# Point mutations in a minibinder against Cullin-associated NEDD8-dissociated protein 1

The target was Cullin-associated NEDD8-dissociated protein 1 from Mesangiospermae, possibly a single domain of it.

Target sequence: MSLPDHYDVKMPCHLILSKLADKCPSAVLAVLDSLVDPLQKTINFKPKQDAVKQEVDRNEDMIRSALRAIASLNRISGGDCSHKFKNLMTEISRSPALSEKYYSIRNE

Starting binder sequence: SNKEIVEIVLAAMKGDPPDKGVFIKVIEIFKNNPELSDLSKPFKYIWAIIYIENNFSSEEAKELKKKLKGMSDEELEEFLKSLN

The predicted pose of the binder on its target:
Amino acid sequence: MSLPDHYDVKMPCHLILSKLADKCPSAVLAVLDSLVDPLQKTINFKPKQDAVKQEVDRNEDMIRSALRAIASLNRISGGDCSHKFKNLMTEISRSPALSEKYYSIRNE
Amino acid sequence: SNKEIVEIVLAAMKGDPPDKGVFIKVIEIFKNNPELSDLSKPFKYIWAIIYIENNFSSEEAKELKKKLKGMSDEELEEFLKSLN
């Protein structure tokens, strides 16, 4: 189900993950493959067609927080990251909407 | 260990977080590592949200989550202790 469950837990998780990538990169990289699926699910989640503006805005914030975590993961992974994570990065680059958000976050 | 912290975050992201005993252990790790201490509050917040969603109706959980957002790190710790 949608925003209250995912937003309230995932946003803090993405924040923690971003900070852990900086402070404990080896621990994060050890499970990088396992992080891909939940991050991929989050950036591809679409609100229902009848979602109100607040739900749409919350989902946008959730996607941006996931992309911030992904940017931190990409920074610490270097060129020798897992095949699964590389596929996630390729998926982002192929989506104009995700790519625009991702580059905006990286330039902050 | 740092791996334990990452695995708790991963489980929470999947919607299947571990029990409170594991959260308590990780919060102690944050207290003993000053560079990680700013993670204590968001981690307590995750634990509180999971507990509320598992133990209260949707309507009650919504009201309690609003209360949590205004809490300090110390208030969150007291709230979590009261759940024992």
């Amino acid at each position: 189900m949608s925003l209250p469950d995912h937003y309230d837990v995932k946003m803090p998780c993405h924040l923690i993950l971003s900070k852990l990538a900086d402070k404990c990169p080896s621990a994060v990289l050890a499970v990088l493959d396992s992080l891909v699926d939940p991050l991929q699910k989050t950036i591809n989640f679409k609100p229902k067609q009848d979602a109100v503006k607040q739900e749409v805005d919350r989902n946008e914030d959730m996607i941006r927080s996931a992309l911030r975590a992904i940017a931190s993961l990409n920074r610490i992974s270097g060129g020798d990251c897992s095949h699964k994570f590389k596929n996630l990065m390729t998926e982002i680059s192929r989506s104009p909407a995700l790519s625009e958000k991702y580059y905006s976050i990286r330039n902050e | 260990s740092n791996k334990e912290i990452v695995e708790i975050v991963l489980a929470a992201m999947k919607g299947d977080p571990p029990d409170k005993g594991v959260f308590i252990k990780v919060i102690e790790i944050f207290k003993n590592n000053p560079e990680l201490s700013d993670l204590s509050k968001p981690f307590k917040y995750i634990w509180a949200i999971i507990y509320i969603e598992n133990n209260f109706s949707s309507e009650e959980a919504k009201e309690l989550k609003k209360k949590l957002k205004g809490m300090s790190d110390e208030e969150l710790e007291e709230f979590l202790k009261s759940l024992n």

All structures and mutational effects described here were computed, and none was confirmed by experiment.

## E35K

The mutation E35K, in a binder loop, was predicted to be deleterious relative to the starting design. E35 had hydrogen-bonded through its backbone to target K23. The lysine kept that bond, packed against K23 and bonded to its backbone, while binder D38 gained a salt bridge to K23. Placing one lysine beside another may have cost more than these contacts returned. The starting design remained the running best.

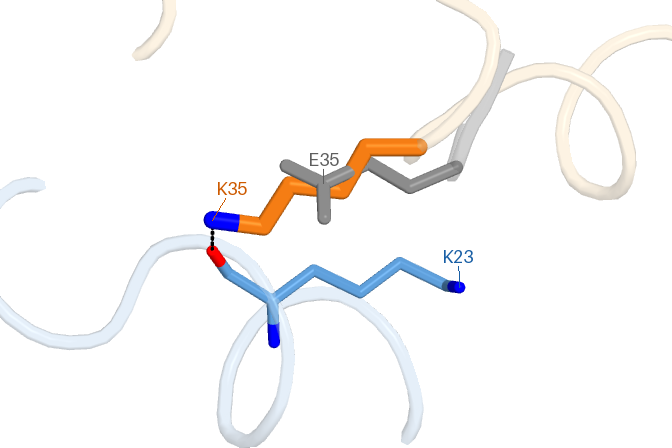
E35K beside target K23, with the old side chain in gray, the new one in orange and the target in blue. These views use one predicted model apiece and draw its polar contacts as dashes; the text goes by what most predictions agree on, which may be fewer bonds.

## V6T

Predicted affinity fell sharply with V6T, in helix 1. V6 had rested against target A27 and V28, and the mutant could not be placed reliably on the target. Threonine has nearly the shape of valine, so the likely cause was a hydroxyl group entering a nonpolar contact.

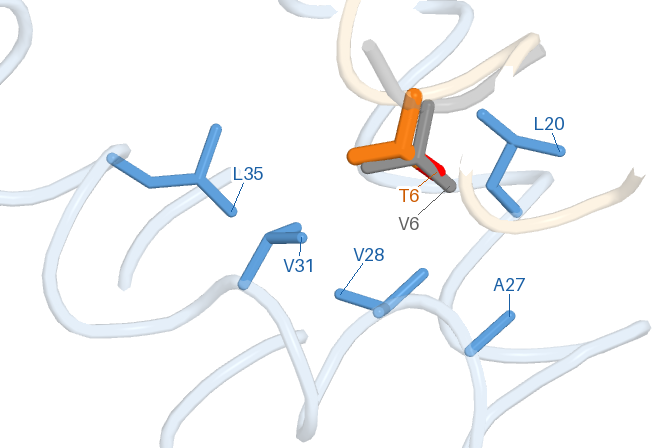
V6T among target L20, A27, V28, V31 and L35.

## Y45E

In helix 3, Y45E was predicted to be neutral and was not retained. The tyrosine had lain against target P12, whereas the glutamate found no consistent partner. Binder V9 and L39 lost contact with target I16, and binder D38 gained a salt bridge to target K23, changes that may have roughly offset one another.

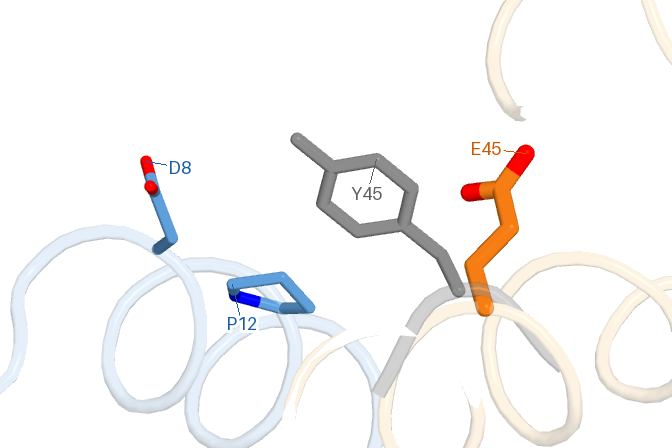
Y45E with target D8 and P12.

## L10F

The helix 1 mutation L10F was predicted to destabilize the complex severely. L10 had fitted against target S34 and L35, but no dependable binding mode emerged with phenylalanine. Both residues are hydrophobic, which suggested a problem with the bulk or flat shape of the ring.

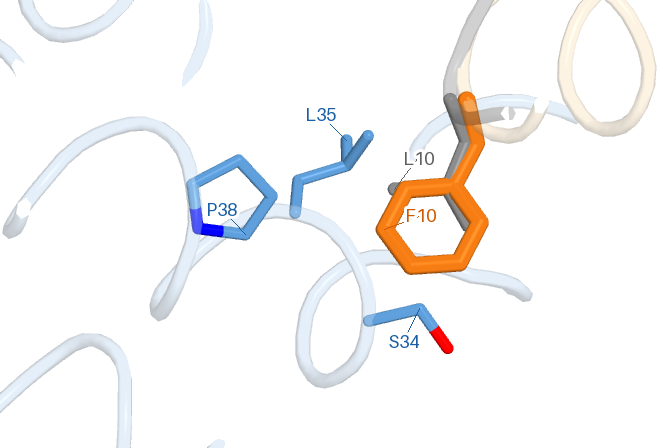
L10F near target S34, L35 and P38.

## M13A

M13A, further along helix 1, caused a large decrease in predicted affinity. The methionine had reached a nonpolar patch formed by target C13, L17, P38 and L39. With alanine, the position of the binder became uncertain, probably because a methyl group was too short to fill this site.

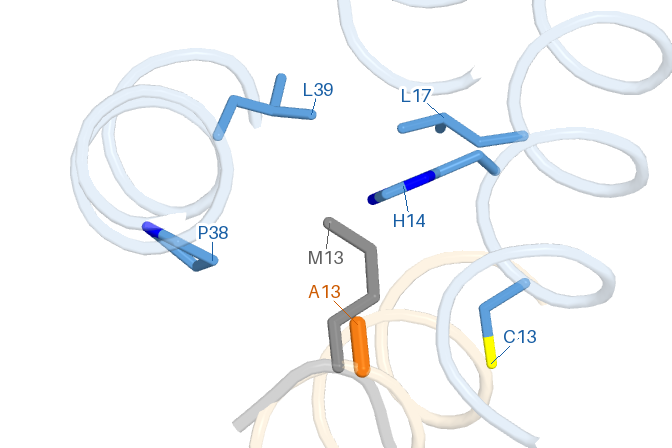
M13A with target C13, H14, L17, P38 and L39.

## L39Y

The L39Y mutant, altered in helix 3, had far lower predicted affinity than the running best. L39 had nestled among target I16, K19 and L20, and the mutant yielded no reliable complex. A space suited to leucine may have been unable to accommodate a longer, rigid ring with a polar tip.

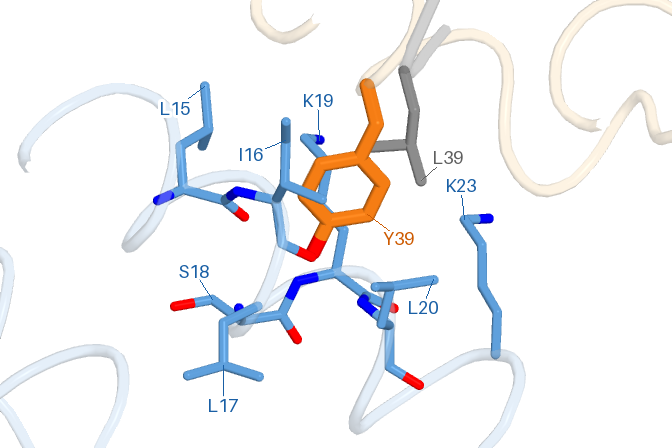
L39Y laid onto the earlier design's pose, with target residues including I16, K19, L20 and K23.

## Y45Q

Y45Q was predicted to be strongly deleterious. The tyrosine that had covered target P12 was gone, and the binder had no well-defined placement. Loss of the ring could not by itself explain this, because the similarly sized glutamate had been neutral at the same position.

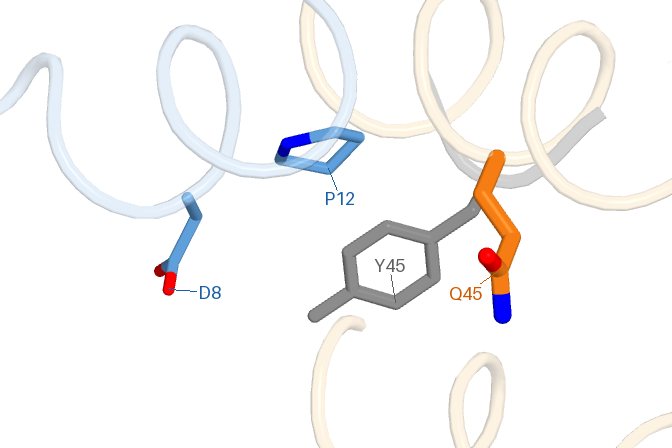
Y45Q with target D8 and P12.

## L10M

With L10M, predicted affinity fell steeply. Where leucine had engaged target S34 and L35, methionine gave no trustworthy arrangement of the two chains. Together with L10F, this suggested that the site depended on the branched shape of leucine as well as its hydrophobicity.

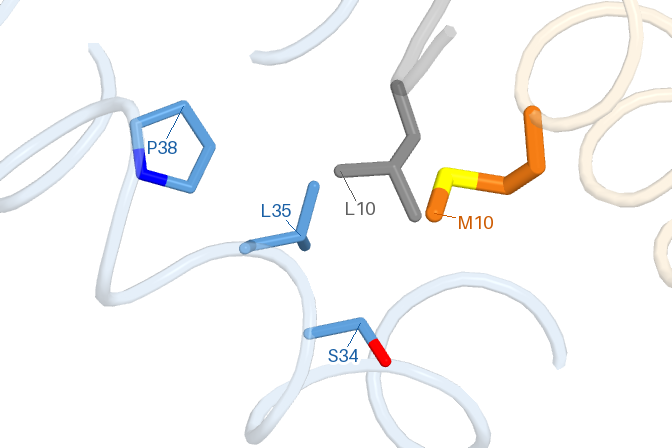
L10M laid onto the earlier design's pose, beside target S34, L35 and P38.

## E35D

Shortening the loop side chain through E35D was predicted to destabilize the complex greatly. E35 had bonded to target K23 through its backbone, which aspartate could in principle also do, yet the mutant could not be positioned with confidence. The contacts did not account for the result. The starting design was still the running best.

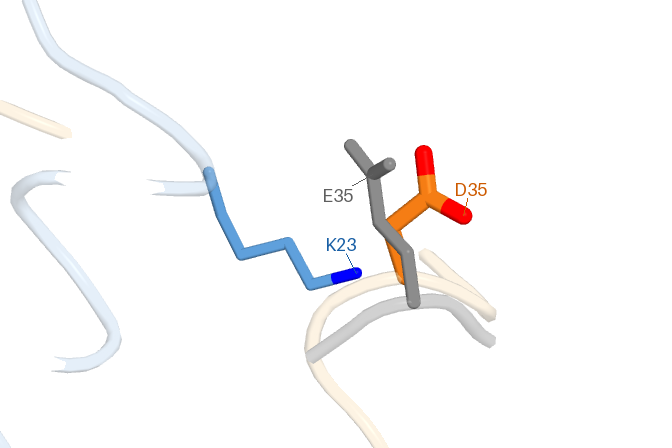
E35D next to target K23.

## K3V

Predicted affinity rose with K3V, near the start of helix 1. The lysine had only grazed target A27, whereas valine packed against it. A compact nonpolar side chain probably suited the alanine better and extended the patch already covered by binder V6. The gain came despite loss of the backbone hydrogen bond from binder E35 to target K23. This mutant became the running best.

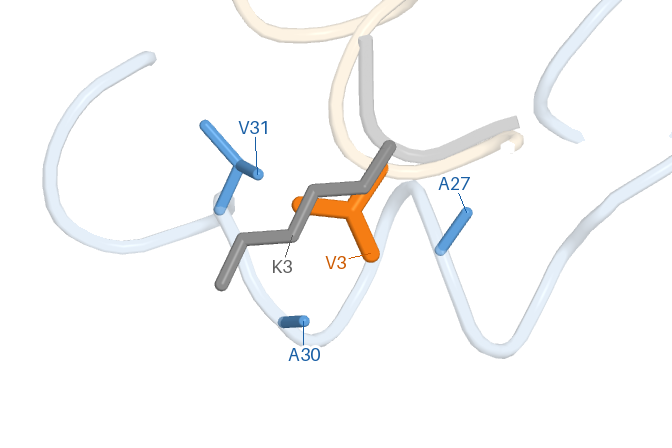
K3V with target A27, A30 and V31.

## L10F with K3V

Repeated on the K3V background, L10F was again predicted to be highly deleterious. Replacing the leucine that met target S34 and L35 once more left the binding mode unresolved. The added packing at binder position 3 evidently did not compensate, and K3V alone was carried forward.

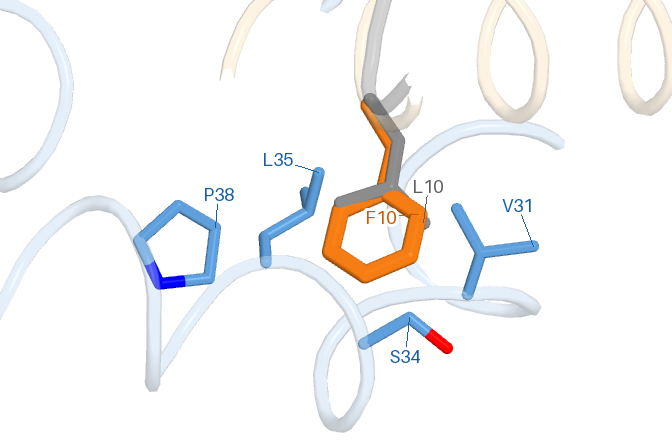
L10F on the K3V background, with target V31, S34, L35 and P38.

## N2K

N2K, at the beginning of helix 1, was predicted to be beneficial. Asparagine and lysine both lay against target C24, so no new partner explained the gain. The longer aliphatic chain of lysine or its positive charge may have contributed. N2K/K3V became the running best.

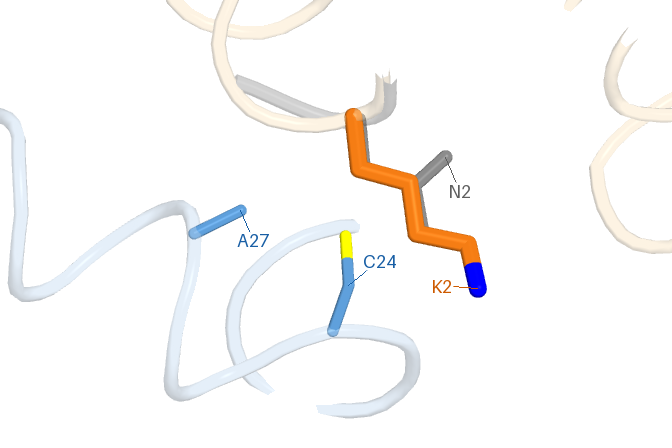
N2K beside target C24 and A27.

## M13Q

A large fall in predicted affinity followed M13Q. The binder adopted a different pose, in which the glutamine merely brushed target L15 and K19 and made none of the methionine's contacts with target C13, L17, P38 and L39. Glutamine is about as long as methionine, so its polar amide was probably a poor match for that largely nonpolar site.

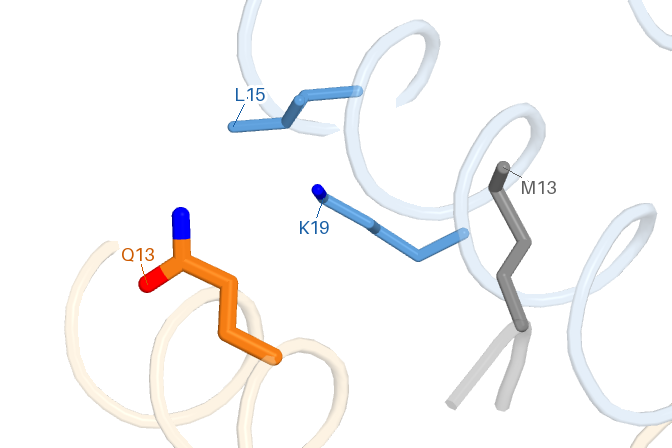
M13Q with target L15 and K19, the old binder laid onto the new pose.

## K2E

Reversing the charge at binder position 2 with K2E decreased predicted affinity. Contact with target C24 persisted, and new packing appeared between binder K14 and target P38 and between binder E53 and target P4. These contacts did not explain the decrease. The advantage of lysine over both asparagine and glutamate was consistent with a preference for positive charge, and K2 was kept.

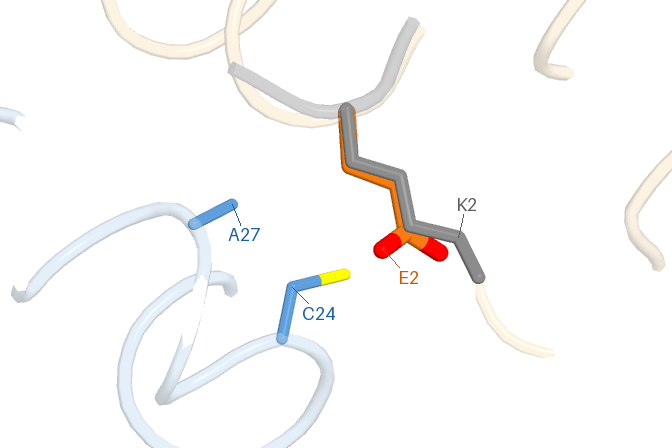
K2E beside target C24 and A27.

## L36W

The loop mutation L36W was predicted to destabilize the complex. Leucine had touched target K23, and tryptophan also reached L20 and C24. Binder V9 gained packing with target I16, binder E35 recovered its bond to target K23, and binder D38 formed a salt bridge with target K19. In helix 3, however, I46 lost target I16 and I50 lost target V9. The bulky indole may have shifted that helix enough to outweigh the gains.

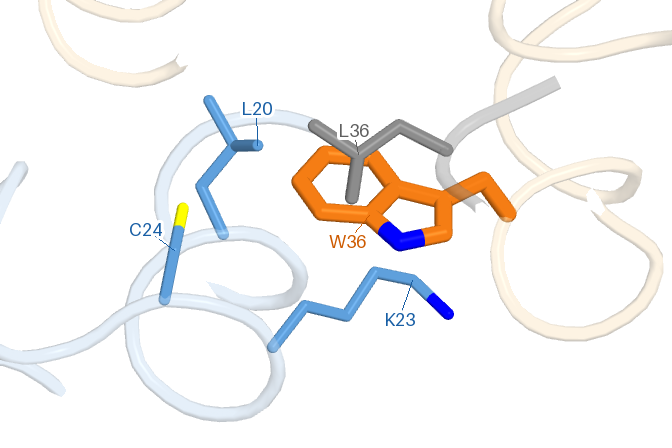
L36W against target L20, K23 and C24.

## F43R

Predicted affinity decreased drastically with F43R, in helix 3. The phenylalanine had lain on target I16, while the arginine met L15 instead. Binder I46 lost target C13 and I16, and binder D38 lost its salt bridge to target K23. New contacts from binder M13, D16 and P18 to target H14, K41 and H6, respectively, pointed to a rearranged interface, probably because a charged group was poorly tolerated in its hydrophobic center.

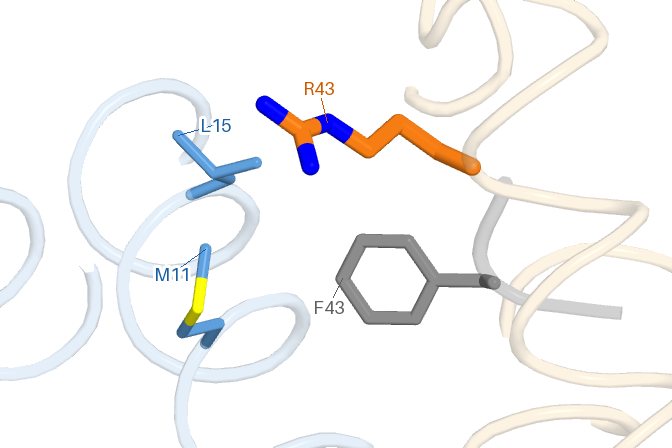
F43R with target M11 and L15, the old binder laid onto the new pose.

## K14Q

K14Q, in helix 1, was predicted to be deleterious. Glutamine packed against target P38, which the lysine had scarcely reached. Binder L10, M13 and E35 also gained contacts with target P38, H14 and K23, respectively, while binder I50 lost target V9. That loss, shared with L36W, may have mattered, but the contacts gave no clear explanation. N2K/K3V remained the running best.

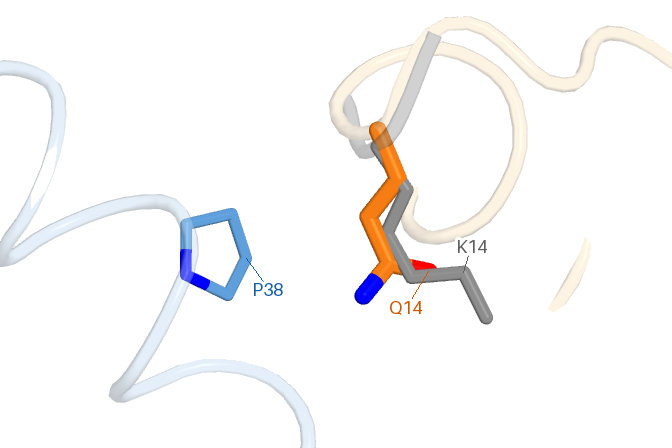
K14Q next to target P38.

## M13Y

The M13Y mutation was predicted to stabilize the complex. Tyrosine preserved the packing with target C13, P38 and L39, gave up L17, added K10 and H14, and hydrogen-bonded to H14 and T42. Elsewhere, binder V9 and K14 gained packing with target I16 and P38, respectively, and binder I46 lost target C13.

Unlike alanine or glutamine, tyrosine offered a large nonpolar surface, and its ring probably filled the site while presenting a hydroxyl to polar neighbors. N2K/K3V/M13Y became the running best.

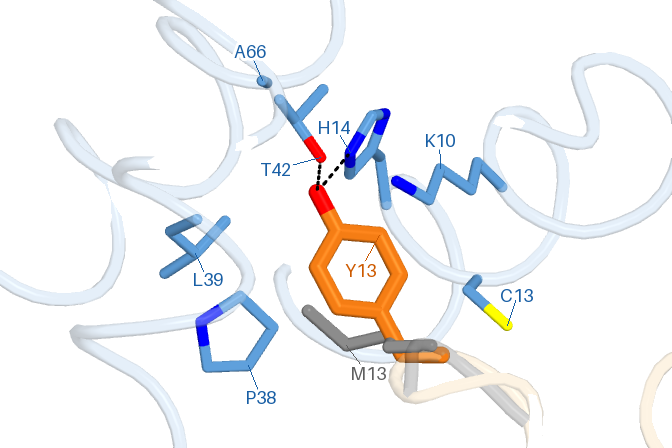
M13Y among target K10, C13, H14, P38, L39, T42 and A66.

## E53K

Predicted affinity fell with E53K, in helix 3. E53 had sat close to the like-charged target D8. Lysine formed a salt bridge with D8, packed against target D5 and hydrogen-bonded to its backbone. Binder K65 gained packing with D8, while binder I49 lost it. That loss may have contributed, but the mostly favorable contacts left the outcome unexplained. The mutation was not retained.

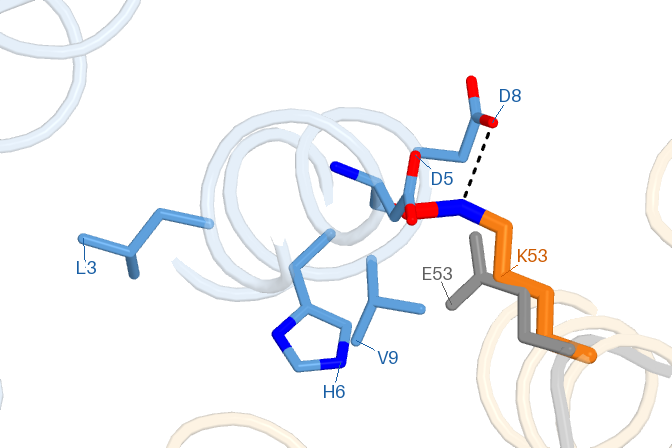
E53K with target L3, D5, H6, D8 and V9.

## N2K/K3V/M13Y

The best design overall carried N2K/K3V/M13Y, all in helix 1. Its predicted affinity was far higher than that of the starting design, and its interface was modelled with confidence.

Final binder sequence: SKVEIVEIVLAAYKGDPPDKGVFIKVIEIFKNNPELSDLSKPFKYIWAIIYIENNFSSEEAKELKKKLKGMSDEELEEFLKSLN

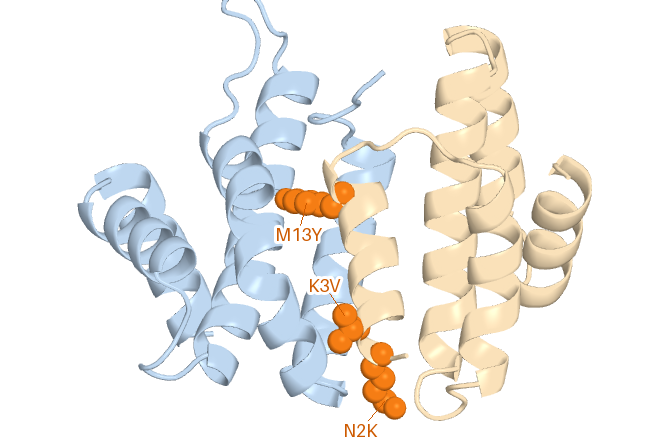
The whole final complex, with the target in pale blue, the binder in pale orange and the N2K/K3V/M13Y side chains as orange spheres.

## What the predictions favored

The predictions favored a mainly hydrophobic interface carried by binder helices 1 and 3. In helix 1, compact nonpolar residues at positions 3 and 6 suited the surface around target A27, and leucine at position 10 was preferred over phenylalanine or methionine against target S34 and L35. Position 13 called for a large, mostly nonpolar side chain, and tyrosine, which also bonded to target H14 and T42, was the best of those tried. Lysine was preferred at position 2, beside target C24.

In helix 3, the predictions favored keeping L39 against target K19 and L20, and F43 against target I16. Binder P42, I46, I49 and I50 extended the nonpolar face, and binder D38 and K65 formed salt bridges with target K23 and D8, respectively, although none of these was mutated. Position 45, over target P12, accepted tyrosine or glutamate but not glutamine.

The changes to avoid, according to the predictions, were polar or charged replacements for core packing residues (V6T, M13Q, F43R), truncation at position 13, and aromatic rings in place of the leucines at positions 10, 36 and 39. At the edge of the interface, retaining binder K14, E35 and E53 was favored, even over replacements that added packing, hydrogen bonds or a salt bridge.